# Nanobody mutations against a SinR family protein

A tyrosine at the end of a helix marked the site on this SinR family protein, offering both an aromatic face and a hydrogen-bonding hydroxyl. All structures were modeled, so every binding effect described here is a prediction.

Target sequence: MTKYLVSYDLSRPGQDYSKLIEHMKSYGTWAHPLKSVWVIVTTKTAVAVRNDASAYLDANDKILVVELGHPAAWRGLSDELTQWLKNNL

Starting nanobody: QVQLVESGGGLVQAEGSLRLSCLVSGDITKHYLLGWYRQAPGKQREFVARIASNGYTKYADSVRGRFTISKDNSKKTLYLQMGSLQPEDTAVYYCRLDDPEPYWGQGTQVTVSS

Numbering runs sequentially along each chain, without an antibody scheme. Each candidate was compared with the parent, the best design at that point.

## Phenylalanine in place of Tyr56

Phenylalanine in place of the binder's Tyr56, in CDR2, was predicted to be harmless. The ring still lay against the target's Lys19 and Tyr56, though it lost target Ala55, and binder Lys58 left target Leu57. The hydroxyl therefore seemed dispensable. With no gain, the parent stayed.

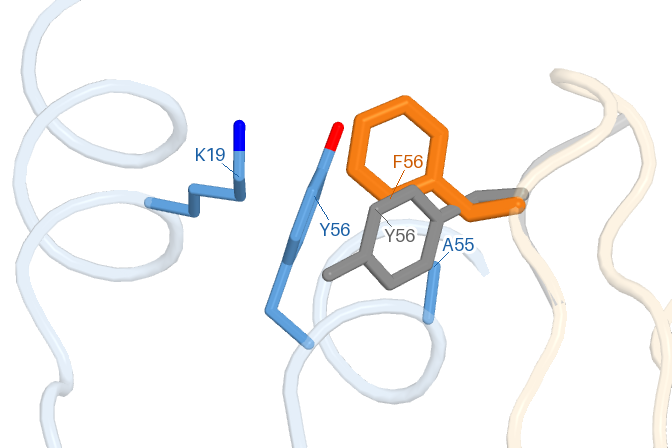
Phenylalanine in place of binder Tyr56 near target Lys19, Ala55 and Tyr56, with the old side chain gray, the new one orange and target residues blue. Each close-up shows one of several predicted models, with close polar atoms joined by dashes; the text counts only contacts that most of the models share.

## Leucines in place of Ser53 and Asn54

With leucines in place of CDR2's Ser53 and Asn54, the predicted effect was strongly negative. Ser53 had only grazed target Asp52, while Asn54 had hydrogen-bonded to target Tyr56. The candidate had no reliable binding pose, and neither mutation could be blamed alone.

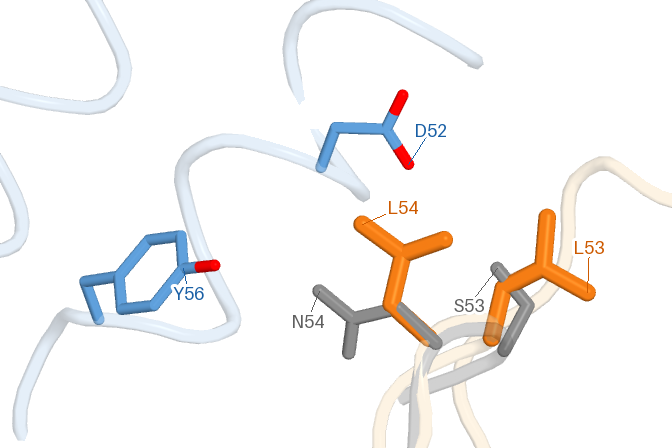
Leucines in place of binder Ser53 and Asn54, overlaid on the parent's pose near target Asp52 and Tyr56.

## Tyrosine in place of Arg50

Tyrosine in place of the binder's Arg50, in CDR2, was predicted to be very damaging. Arginine had hydrogen-bonded to the backbone of target Ser54 and Leu57, where the helix ends and carbonyls tend to be exposed. Tyrosine probably could not bridge them, and no convincing pose emerged.

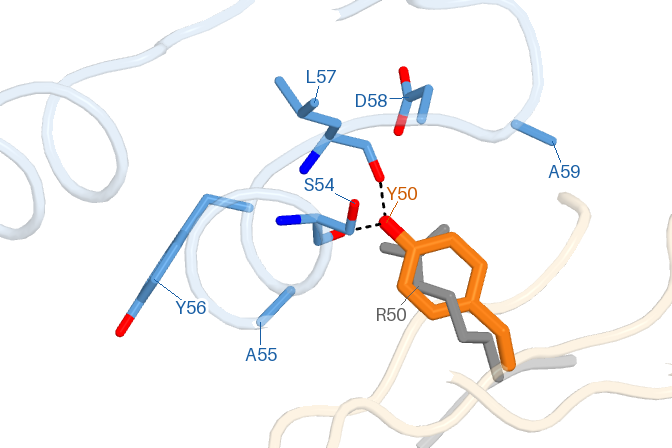
Tyrosine in place of binder Arg50, beside target residues Ser54 through Ala59.

## Valine in place of Asn54

Valine in place of the binder's Asn54 brought a large predicted loss. The model could no longer place the nanobody reliably. Valine cannot make asparagine's hydrogen bond to target Tyr56 and was perhaps too short to compensate through packing.

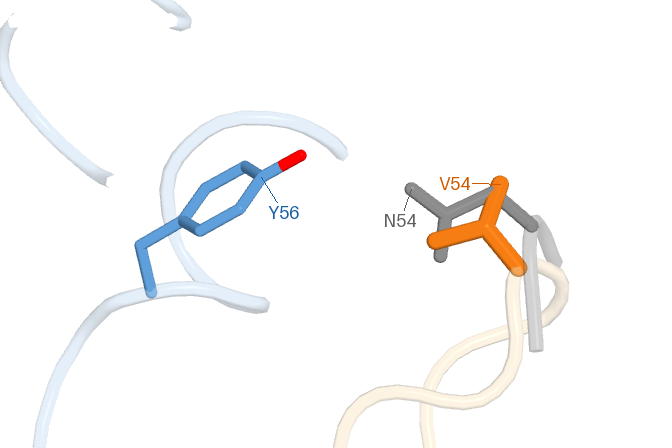
Valine in place of binder Asn54, near target Tyr56.

## Serine in place of Leu33, leucine in place of Tyr56

A candidate with serine in place of CDR1's Leu33 and leucine in place of CDR2's Tyr56 was expected to be a much weaker binder. Leu33 had rested on target Asn51, and the ring on target Lys19, Ala55 and Tyr56. Both mutations shrank packing surfaces, so either might explain why no pose settled.

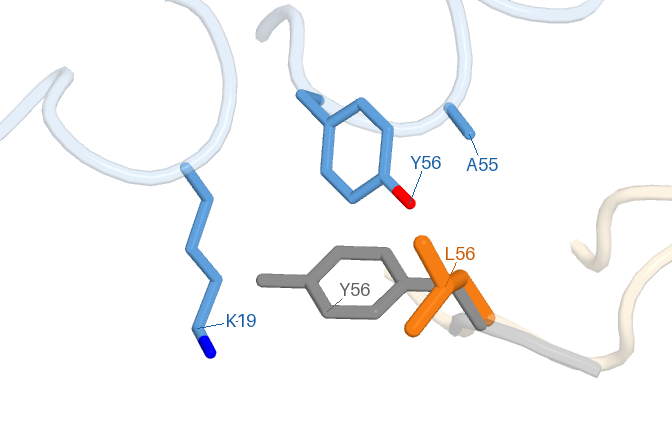
Leucine in place of binder Tyr56, overlaid on the parent's pose near target Lys19, Ala55 and Tyr56.

## Valine in place of Pro100

Valine in place of CDR3's Pro100 was predicted to be helpful. It kept the backbone hydrogen bond to target Arg50 and added packing against target Val47. Binder Asp99 gained a backbone bond to the same arginine, while binder His31 lost touch with target Lys44. Removing proline's constraint may have let the loop fit better. This candidate became the parent.

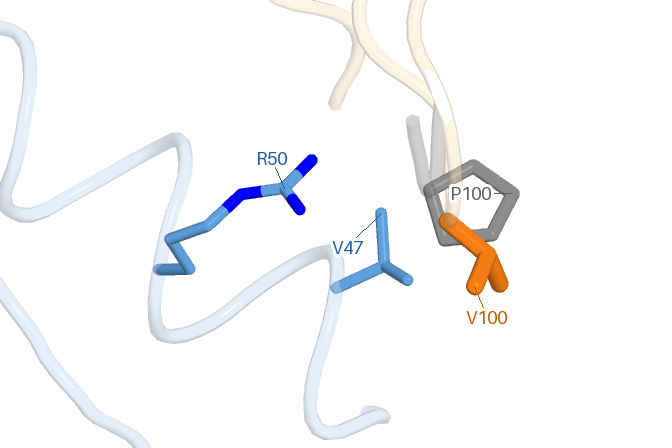
Valine in place of binder Pro100, near target Val47 and Arg50.

## Phenylalanine in place of Asn54, threonine in place of Pro102

Phenylalanine in place of CDR2's Asn54, together with threonine in place of CDR3's Pro102, gave a large predicted gain. The ring traded the hydrogen bond to target Tyr56 for packing across target Asp52, Ala55 and Tyr56. Position 102 made no lasting contact before or after.

Binder Leu33 shifted from target Asn51 to Ser54 and Ala55. Binder Arg50 added a bond to the backbone of target Ala55, while binder Ala52 lost contact with that residue. Broader coverage of the helix was a plausible explanation, but neither mutation was tested alone. Both were carried forward in the new parent.

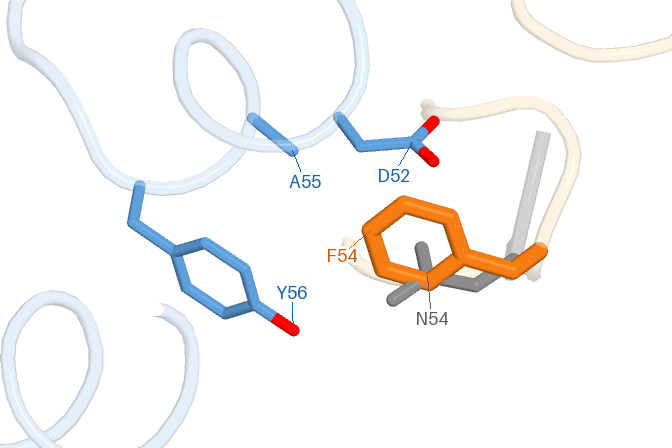
Phenylalanine in place of binder Asn54, near target Asp52, Ala55 and Tyr56.

## Asparagine in place of Asp98

Asparagine in place of CDR3's Asp98 was predicted to be very harmful. Its backbone bond to target Asn51 survived, but binder Asp99 lost its own. Binder His31 stopped packing against target Asp52, and binder Leu33 left target Ala55 and regained Asn51. Binder Lys58 added a bond to the backbone of target Leu57. Since the two side chains are similar in shape, the missing negative charge was the likely cause.

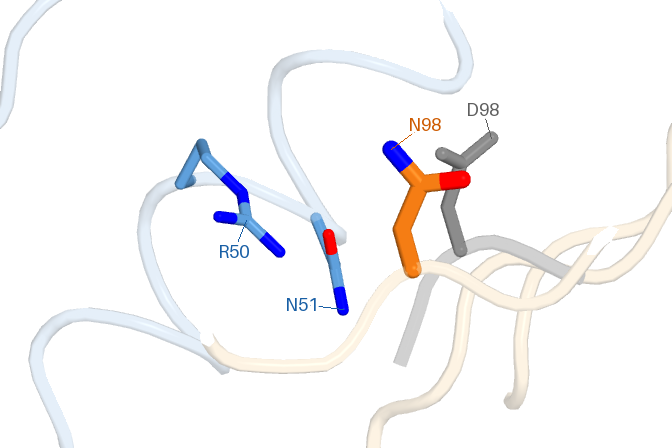
Asparagine in place of binder Asp98, near target Arg50 and Asn51.

## Glutamate in place of Asp98

Glutamate in place of the binder's Asp98 was predicted to be tolerated, leaving the parent unchanged. It only brushed target Asn51, without the backbone bond. Set beside the asparagine result, this suggested that charge mattered more than that bond.

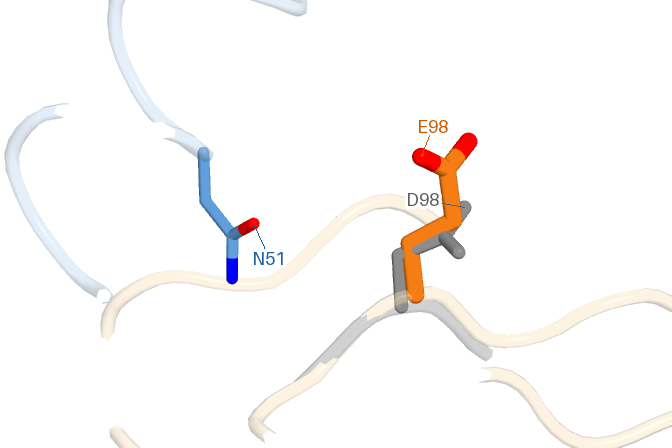
Glutamate in place of binder Asp98, near target Asn51.

## Isoleucine in place of Thr57, glutamate in place of Val100

For isoleucine in place of CDR2's Thr57 and glutamate in place of CDR3's Val100, the predicted effect was about neutral. Position 57 had no persistent contact either way. Glutamate kept the backbone bond to target Arg50, by then valine's only steady contact, so side-chain identity seemed secondary there. Binder Lys58 lost packing against target Asp58, and binder Asp98 its bond to target Asn51. Neither mutation was kept.

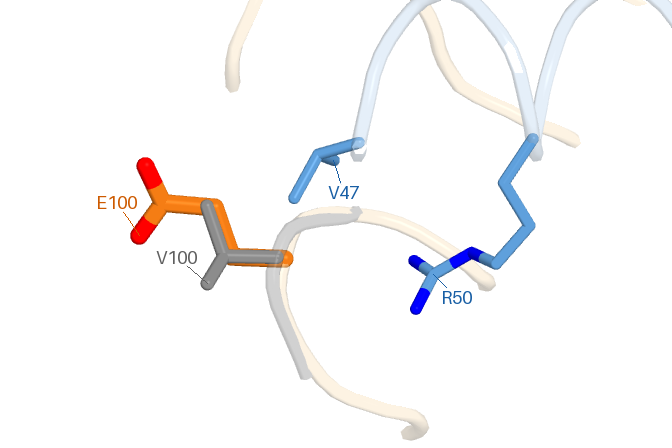
Glutamate in place of binder Val100, near target Val47 and Arg50.

## Isoleucine in place of Leu33

Isoleucine in place of the binder's Leu33 was expected to make a weaker binder. It still met target Ser54 but no longer Ala55. Binder Lys58's packing against target Asp58 and binder Asp98's bond to target Asn51 also disappeared. Branching closer to the backbone probably fitted the helix less well.

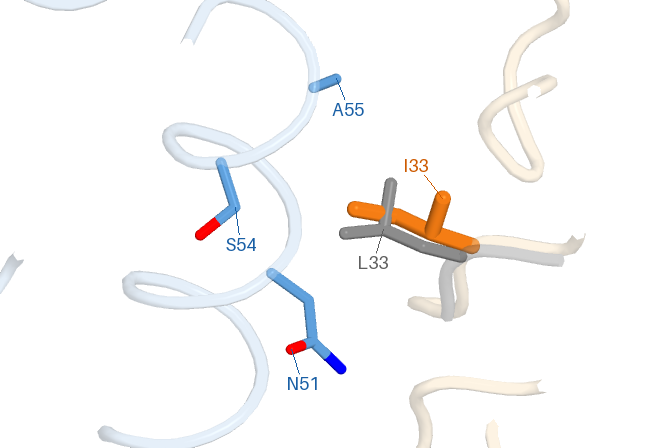
Isoleucine in place of binder Leu33, near target Asn51, Ser54 and Ala55.

## Valine in place of Arg50

A large predicted loss followed from valine in place of the binder's Arg50. Arginine had bonded to the backbone of target Ser54, Ala55 and Leu57, and without it no dependable pose formed. As with tyrosine, the missing guanidinium group was the likely reason.

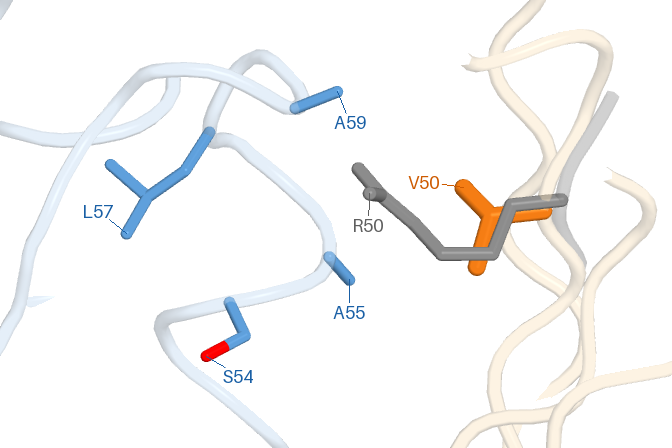
Valine in place of binder Arg50, near target Ser54, Ala55, Leu57 and Ala59.

## Aspartate in place of His31

Aspartate in place of CDR1's His31 was predicted to be severely damaging. Histidine had packed against target Ala48 and Asp52, hydrogen-bonded to Asp52 and made a backbone bond with Asn51. The candidate's placement was uncertain, perhaps because the new carboxylate repelled target Asp52.

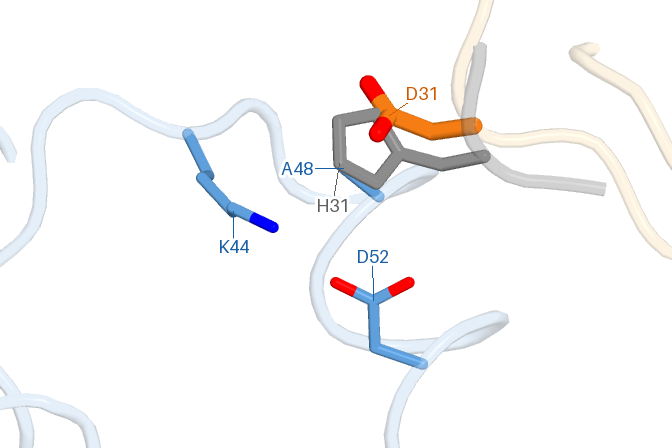
Aspartate in place of binder His31, near target Lys44, Ala48 and Asp52.

## Tyrosine in place of Leu33

With tyrosine in place of the binder's Leu33, the predicted effect was strongly negative. No credible pose remained. Leucine had fitted against target Ser54 and Ala55, where a large ring probably lacked room.

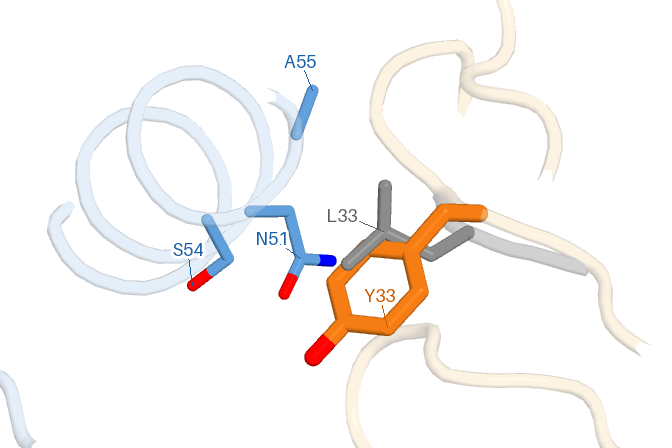
Tyrosine in place of binder Leu33, near target Asn51, Ser54 and Ala55.

## Serine in place of Phe54, valine in place of Tyr56

Serine in place of the binder's Phe54 and valine in place of its Tyr56 were together predicted to be very harmful. The two rings had covered target Lys19, Asp52, Ala55 and Tyr56 between them. Losing that surface probably left the pose unresolved, though each mutation's share was unknown.

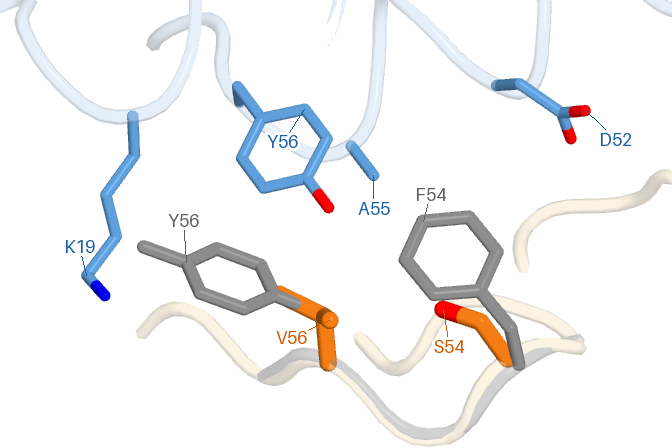
Serine in place of binder Phe54 and valine in place of binder Tyr56, overlaid on the parent's pose near target Lys19, Asp52, Ala55 and Tyr56.

## Valine in place of Leu33

Valine in place of the binder's Leu33 was expected to give a far weaker binder. It lost target Ser54 and Ala55 and merely grazed Asn51. It apparently shared isoleucine's awkward branching and had less reach.

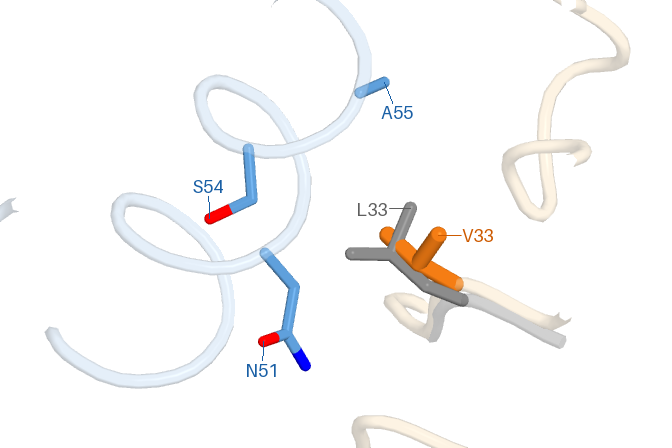
Valine in place of binder Leu33, near target Asn51, Ser54 and Ala55.

## The final design and what the predictions favored

The best design carried phenylalanine in place of Asn54, valine in place of Pro100 and threonine in place of Pro102. It was expected to be a much stronger binder than the start, with moderate confidence in the modeled interface.

Final nanobody: QVQLVESGGGLVQAEGSLRLSCLVSGDITKHYLLGWYRQAPGKQREFVARIASFGYTKYADSVRGRFTISKDNSKKTLYLQMGSLQPEDTAVYYCRLDDVETYWGQGTQVTVSS

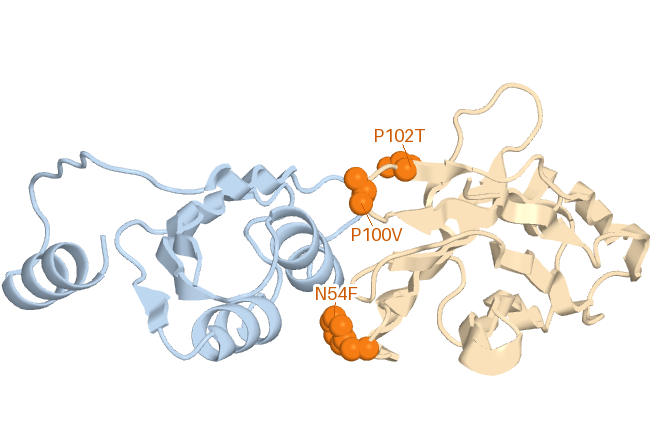
The final complex, with the target pale blue, the binder pale orange and side chains differing from the start as orange spheres.

The predictions favored covering the target helix from Ala48 to Tyr56 and capping its end. On the binder, that meant arginine at 50 for the target's backbone, histidine at 31 for target Asp52, and leucine at 33 against target Ser54 and Ala55. Aromatic rings at binder positions 54 and 56 suited the surface around target Tyr56, although the evidence came mostly from paired mutations. Binder Phe47 against target Ala59 and the salt bridge from binder Lys58 to target Asp58 went untested.

In CDR3, the predictions favored an acid at 98 and valine over proline at 100, with backbone bonds to target Arg50 and Asn51. They argued against neutralizing binder position 98, placing an acid at 31, putting a small aliphatic residue at 54, replacing the arginine at 50, or changing the size or branching of the leucine at 33.